# A nanobody against a ribosomal subunit interface protein

Look first at a glutamate. It sits on a strand of our target, a ribosomal subunit interface protein from Bacteroidota, with a lysine and several valines nearby, so a binder meets charge and hydrophobic surface side by side.

Here is the target: MPETKFHIELSIKTTHDFECYGKFMLGCIRKFANSLFQKMKGNKKVDDQTILKLEFVETRNDLPVNVQVISCSLEQLAENCRTVTKEIFKFYNLEKS

And here is the starting nanobody: EVQLQASGGGLVQAGGSLRLSCAASRSISGIYFIGWYRQAPGKQRELVASIISFSRKAYPDSVKGRFAISRDNAENTVYLQMNSLKPEDTAVYYCNTFLAGGGGFWGQGTQVTVSS

Backbone model:
């Protein structure tokens, strides 16, 4: 059966293109993954001035079947990483999230 | 919400080629991900090509090297070039994008039939 998984990927613009420097694996629960990405701070406008972006990726058998994106500042990235870590901890370790 | 409509299907002999078009009802300049999907009778819908960030492309192994997705922002259209077609490529083909909320609207698609 197809295995659906979600992750958030941090990409940073280097000399010629964006490179991935981090991933948050979110598991396979669509409602949780979607609600988490909706809490991310940033701008949906990604253009040639963008240097930091977060991609929300849905995969099926490791093939990306949907990708959403935001750009963010360094301060927003720091807040987003804190939010992701906190929400993953609450969801997977505490029964009352 | 943007509506995407696939067209260009038809009957083609094995080994042949076909180019599908995906026309949008509104500008696609802000759409980050667009995919081509197919569904054969009795099977689940599967991705056959995607274009991410206007340039990154992904294909499953079953079509890699035979199918090519491209995007023309000036014409507001996405294309799927299908080469070396096989009978197992017979399906209804769709294009779609999944905006916030995860769901999308599937149009009627376009039938591709590959005869032996």

All structures here are computed, as is every verdict on whether an edit strengthens, weakens or preserves binding; nothing is measured. Numbering runs sequentially along each chain, without an antibody scheme.

That glutamate is the target's Glu55. At the start it forms a salt bridge with the nanobody's Arg56, in CDR2, and a hydrogen bond with Tyr32, in CDR1. The rest of the interface mostly follows the target strand from Leu63 to Val69. We edit only the nanobody, and compare each mutant with the baseline, the best design so far.

## The loops along the valine-rich strand

We begin with Phe33 to Leu in CDR1 and Phe54 to Ser in CDR2. Predicted affinity falls sharply. Phe33 lies against target Val65, Asn66 and Val67, while Phe54 has no lasting partner. The mutant cannot be placed reliably, so the lost ring at position 33 is only a suspect.

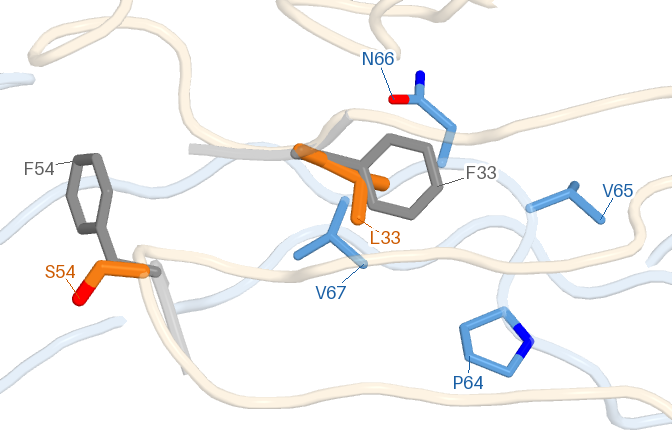
Phe33 to Leu and Phe54 to Ser are overlaid on the baseline pose near target Val65 and Val67, with old side chains gray, new ones orange and target residues blue. Each close-up shows one of several predicted models, with close polar atoms joined by dashes; a bond that most other predictions lack is treated as absent in the text.

Next come Tyr32 to Thr, Phe33 to Trp, Tyr59 to Phe and Ala100 to Ile. The predicted effect is strongly negative, with no dependable complex. Tyr59 and Ala100 only graze the target, but Tyr32 hydrogen-bonds to target Lys53 and Glu55. Threonine probably cannot reach that far, and tryptophan may crowd the strand.

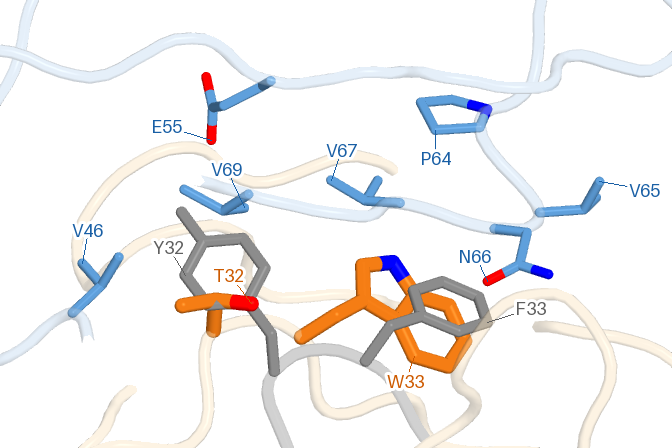
Phe33 to Trp and Tyr32 to Thr appear with target Glu55, Val65 and Val67.

Take Ala58 to Ile in CDR2 with Leu99 to Tyr in CDR3. This is expected to hurt badly. Ala58 rests on target Pro64, and Leu99 brushes target Gln68. Perhaps there is little room beside the proline, though no trustworthy pose emerges to check.

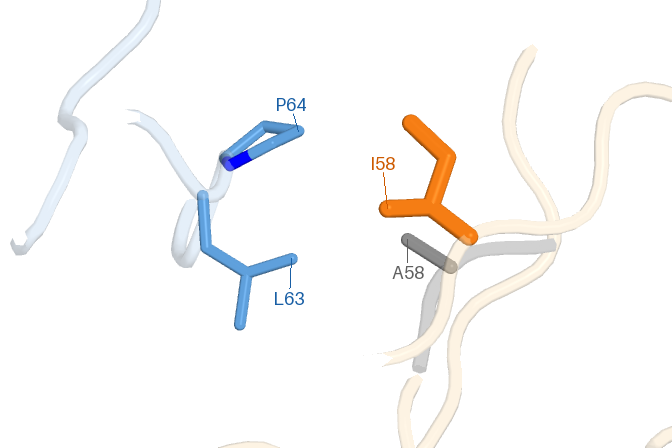
Ala58 to Ile is shown beside target Leu63 and Pro64.

Now Phe98 to Gln and Gly104 to Glu, both in CDR3. Predicted affinity rises, and this becomes the baseline. Phenylalanine simply leans on target Asn66; glutamine keeps that contact and hydrogen-bonds to the backbone of target Val65 and Val67. The nanobody's Ala100 also pairs backbones with target Val69, although its Phe33 leaves target Asn66. An amide, both donor and acceptor, suits exposed backbone. Position 104 makes no stable contact either way, so Gln98 is the likelier contributor, but the edits are not separated.

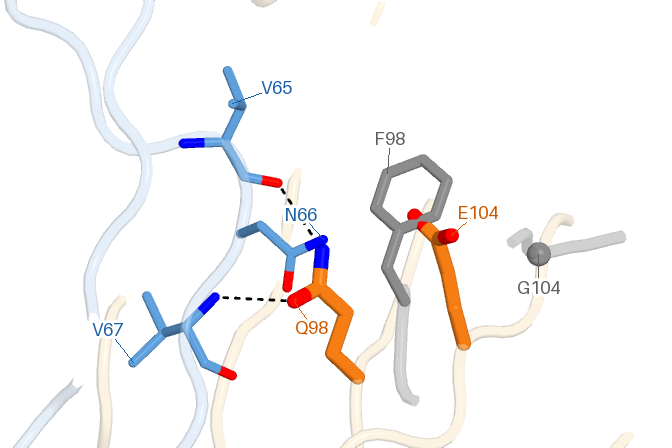
Phe98 to Gln and Gly104 to Glu appear with target Val65, Asn66 and Val67, the old binder overlaid on the new pose.

## CDR1 and its neighbours

Our next mutant combines Tyr32 to His, Ser50 to Gly, Tyr59 to Trp and Gly101 to Arg. It is predicted to bind far more weakly, and its placement is uncertain. Histidine may miss tyrosine's hydrogen bonds, and arginine puts positive charge where Gly101 skims target Lys44. Positions 50 and 59 have little contact to lose.

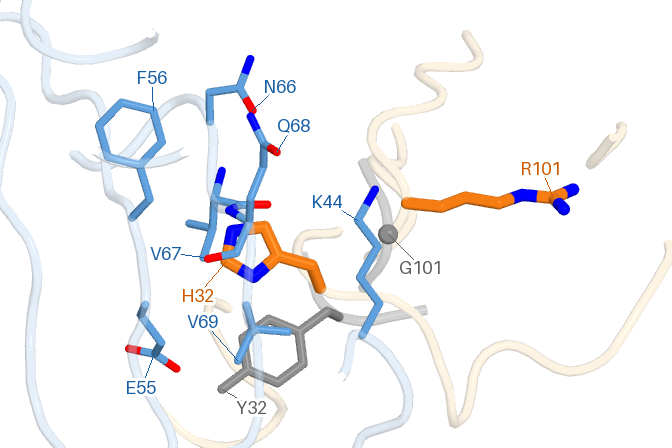
Tyr32 to His and Gly101 to Arg are overlaid on the baseline pose with target Lys44, Glu55 and Val67.

What about Tyr32 to Asn with Phe33 to Leu? Predicted affinity falls. Asn32 trades hydrogen bonds with target Lys53 and Glu55 for the backbone of target Val67, and Leu33 keeps the valines but loses target Pro64. The pose shifts: the nanobody's Ser53 now bonds to target Glu55, but its Arg56 salt bridge and Ala100 backbone pairing disappear. The losses may outweigh the gains.

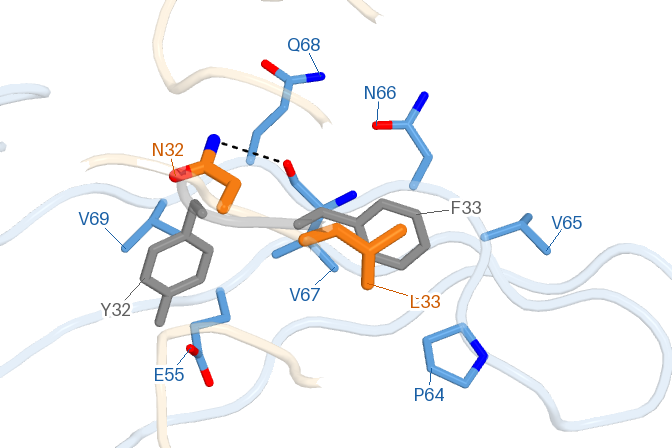
Tyr32 to Asn and Phe33 to Leu are drawn with target Glu55, Pro64 and Val67.

Now Ile31 to Ala, Tyr32 to Asn, Phe54 to Ser and Ala100 to Pro. The predicted effect is positive, and we carry all four forward. Asn32 again bonds to the backbone of target Val67. Position 31 stays out of contact, and proline, lacking a backbone NH, gives up the pairing with target Val69.

Watch CDR2, though. Where phenylalanine has no partner, Ser54 bonds to target Glu55 through both backbone and hydroxyl. Beside it, Ser53 bonds to target Lys53 and Ser55 to target Asp17. The nanobody's Arg56 loses its salt bridge but escapes the like charge of target Lys53. We have seen both Asn32 and Ser54 in losing mutants, each with Leu33, so context appears to matter.

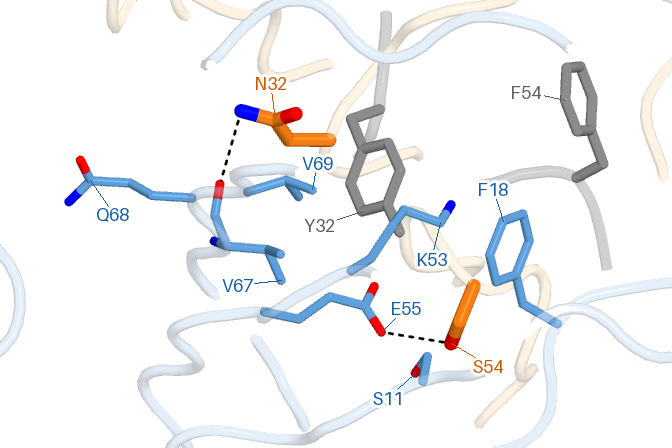
Tyr32 to Asn and Phe54 to Ser appear with target Phe18, Lys53, Glu55 and Val67.

Try Asn32 to Phe with Ser54 to Asp. Predicted affinity falls steeply. Phe32 touches target Val46, Gln68 and Val69, but its ring cannot replace asparagine's hydrogen bond. Asp54 loses hold of target Glu55, plausibly because the carboxylates repel, and the returning Arg56 salt bridge does not appear to compensate.

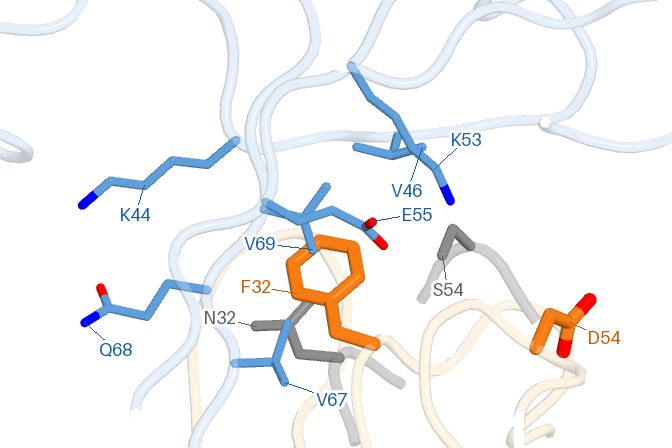
Asn32 to Phe and Ser54 to Asp are shown with target Val46, Glu55 and Val69.

## CDR2 and its flanks

Next are Ser50 to Ala and Tyr59 to Phe. This mutant is predicted to bind more tightly and becomes the baseline. Each edit removes a hydroxyl. Before and after, position 50 only grazes target Pro64, and position 59 target Leu63. Less polar side chains might suit those hydrophobic neighbours, but the contacts do not explain the gain.

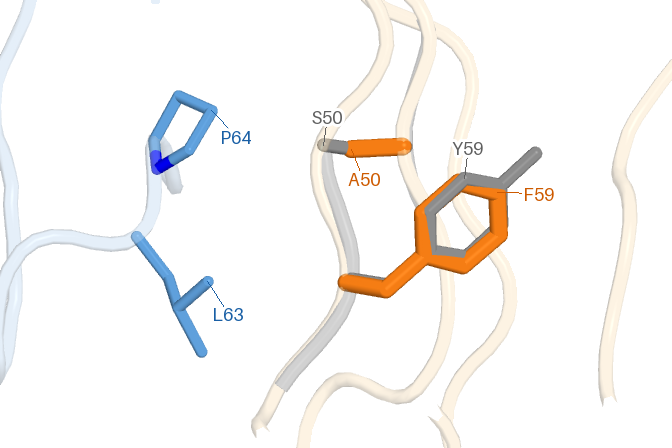
Ser50 to Ala and Tyr59 to Phe appear beside target Leu63 and Pro64.

Then Ser54 to Thr and Phe59 to Asp, which are expected to hurt considerably. Ser54 in this baseline nestles against target Phe18 while bonding to target Glu55. Threonine keeps a hydroxyl yet loses those bonds, and neighbouring Ser53 loses its backbone bonds, so the extra methyl may not fit. Asp59 meanwhile puts charge beside target Leu63.

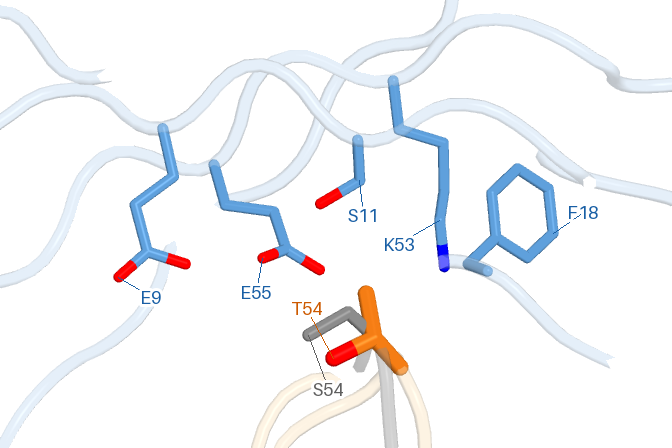
Ser54 to Thr is drawn with target Phe18, Lys53 and Glu55.

Consider Asn32 to Gly, Phe33 to Ile, Ser53 to Leu and Ala58 to Trp. The predicted effect is strongly negative, leaving no credible pose. We remove the amide that bonds to target Val67 and the hydroxyl that bonds to target Lys53, and reshape the side chains over target Pro64. Any of these could be responsible.

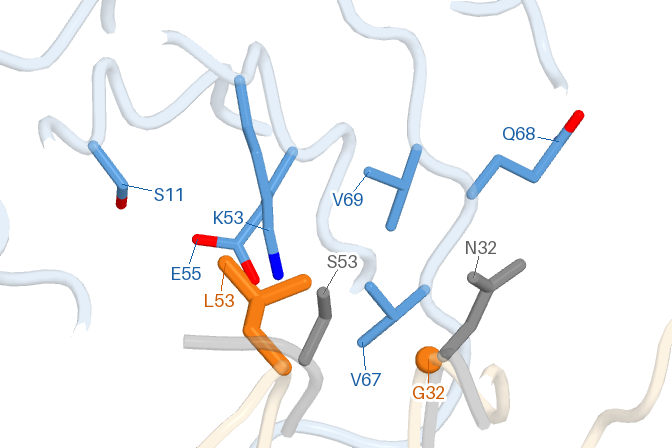
Ser53 to Leu and Asn32 to Gly are overlaid on the baseline pose with target Lys53, Glu55 and Val67.

With Phe33 to Leu, Ile52 to Val, Phe59 to His and Gln98 to Glu, predicted affinity falls a long way. Phe33 and Ile52 both cover target Pro64 and Val67, and smaller replacements may leave gaps. Glutamate has glutamine's shape but cannot donate to a backbone carbonyl. Without a reliable complex, these remain inferences.

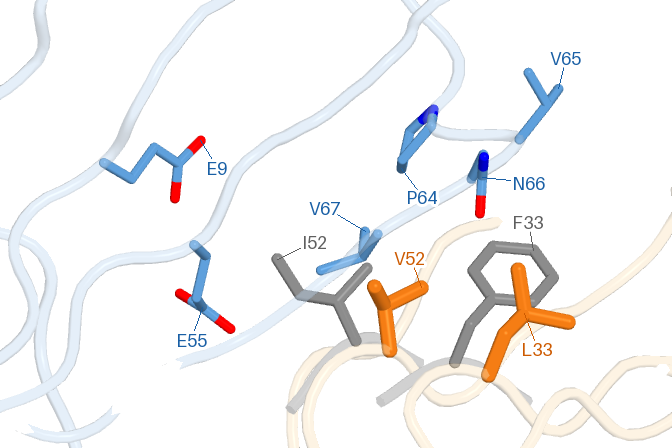
Ile52 to Val and Phe33 to Leu appear with target Pro64, Val65 and Val67.

Now Asn32 to Thr, Ser54 to Ile, Phe59 to Tyr and Pro100 to Thr. The mutant is predicted to bind much more weakly, with no clear placement. Positions 59 and 100 offer little direct contact, so suspicion falls on isoleucine, which has no hydroxyl for target Glu55, and Thr32, which may miss the backbone of target Val67.

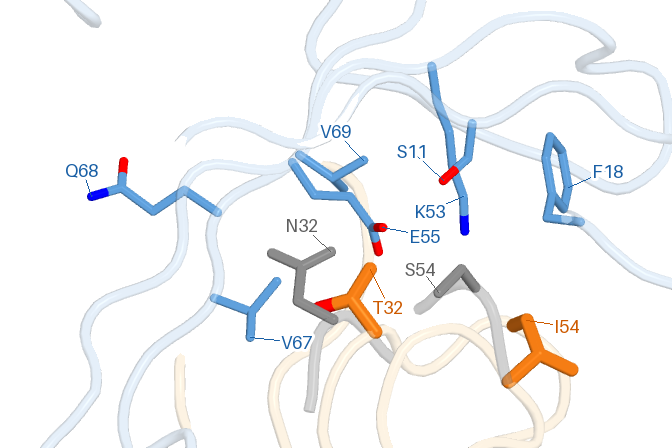
Asn32 to Thr and Ser54 to Ile are shown with target Phe18, Glu55 and Val67.

Suppose we make Asn32 to His and Ser54 to His. The predicted effect is large and negative. His32 preserves asparagine's contacts with target Val67 and Val69. His54, however, loses target Glu55 and merely skims target Asp17 and Phe18, while the backbone bonds of neighbouring Ser53 vanish. That points toward position 54.

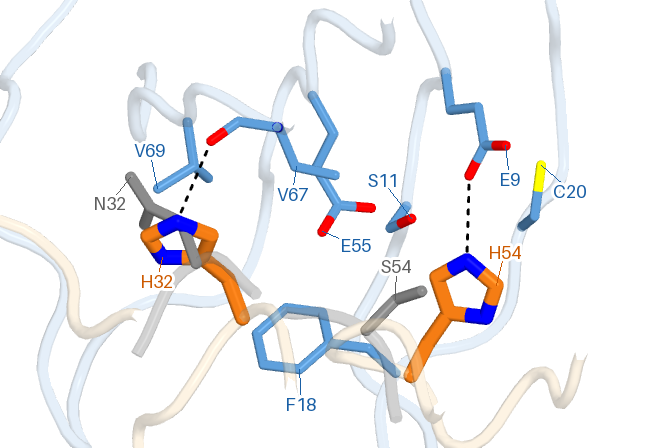
Ser54 to His and Asn32 to His appear with target Phe18, Glu55 and Val67.

## CDR2 alongside CDR3

Next, Ser53 to Thr and Gln98 to Asp. Predicted affinity falls sharply, and no convincing complex results. Gln98 bonds to target Asn66 and the backbone on either side; aspartate is shorter and lacks the donor. Threonine's branch may also disturb CDR2 against target Lys53 and Glu55.

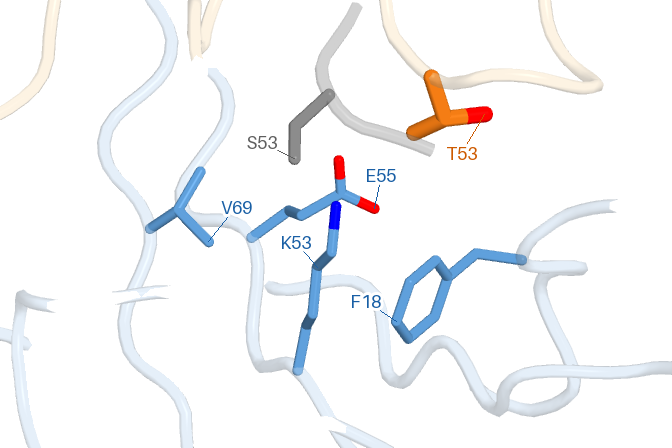
Ser53 to Thr is overlaid on the baseline pose with target Phe18, Lys53 and Glu55.

Another mutant carries Ser53 to Gly, Ser55 to Ala, Gln98 to Asp and Pro100 to Tyr. These edits are expected to hurt greatly. They strip the hydroxyls serving target Lys53 and Asp17, remove the amide facing the strand, and add bulk to CDR3. The pose is too uncertain to apportion blame.

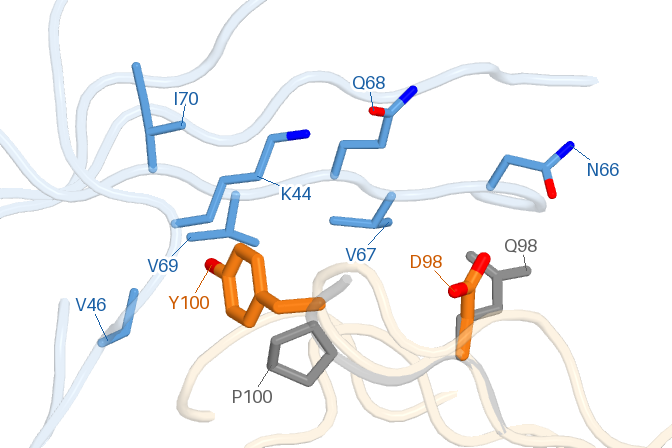
Gln98 to Asp and Pro100 to Tyr are overlaid on the baseline pose with target Asn66, Val67 and Val69.

How about Ser54 to Gly with Arg56 to Trp? This one is predicted to bind far more weakly. Glycine loses target Glu55 and Phe18, suggesting that smallness alone is not enough. Arg56 by now forms a salt bridge with target Glu9; tryptophan touches that glutamate but cannot answer its charge.

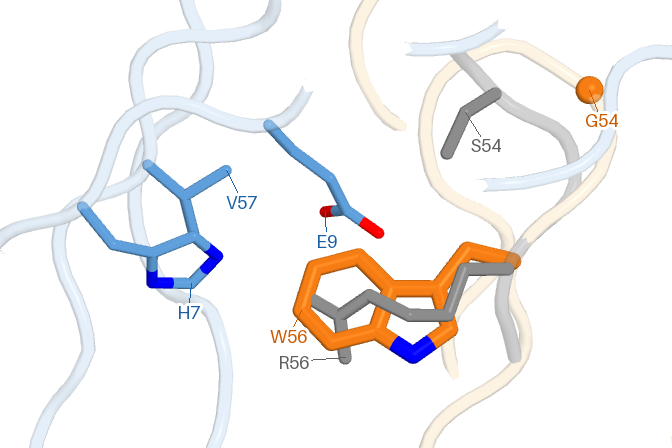
Ser54 to Gly and Arg56 to Trp appear with target His7, Glu9 and Val57, the old binder overlaid on the new pose.

Take Ile52 to Lys with Gln98 to Val. Predicted affinity falls heavily. Lys52 still covers target Pro64 and Val67 and even gains a salt bridge with target Glu9. But valine's side chain cannot hydrogen-bond to the strand, and the nanobody's Asn32 also lets go of target Val67. The added charge pair apparently cannot repay those losses.

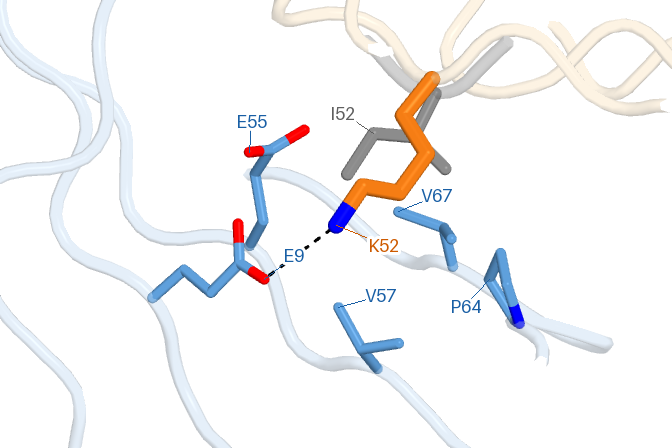
Ile52 to Lys is drawn with target Glu9, Pro64 and Val67.

## The whole interface

The best design is therefore the baseline established by Ser50 to Ala and Tyr59 to Phe. It also carries Ile31 to Ala, Tyr32 to Asn, Phe54 to Ser, Phe98 to Gln, Ala100 to Pro and Gly104 to Glu. It is predicted to bind far more tightly than the start, with moderate confidence in the modelled interface.

Here is its sequence: EVQLQASGGGLVQAGGSLRLSCAASRSISGANFIGWYRQAPGKQRELVAAIISSSRKAFPDSVKGRFAISRDNAENTVYLQMNSLKPEDTAVYYCNTQLPGGGEFWGQGTQVTVSS

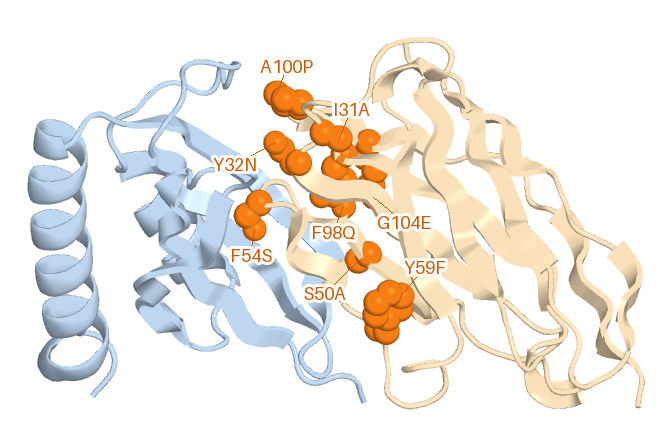
The whole complex shows the target in pale blue, the nanobody in pale orange and side chains that differ from the start as orange spheres.

So what does this target want? Remember that the edits come in groups, so individual preferences are inferred. Along the valine-rich strand, the predictions favor neutral amides, the nanobody's Asn32 and Gln98, bonding to backbone. Around them they favor hydrophobic cover from Phe33, Ile52 and a small Ala58, with framework Leu47 and Pro60 on target Leu63.

At target Lys53, Glu55 and Asp17, they favor serines at nanobody positions 53 to 55, followed by a positive Arg56 for target Glu9. They disfavor trading away the Phe33 ring, putting an acid or a hydrophobic group at position 98, and every tested replacement of Ser54, the small hydroxyl-bearing partner of the glutamate where we began.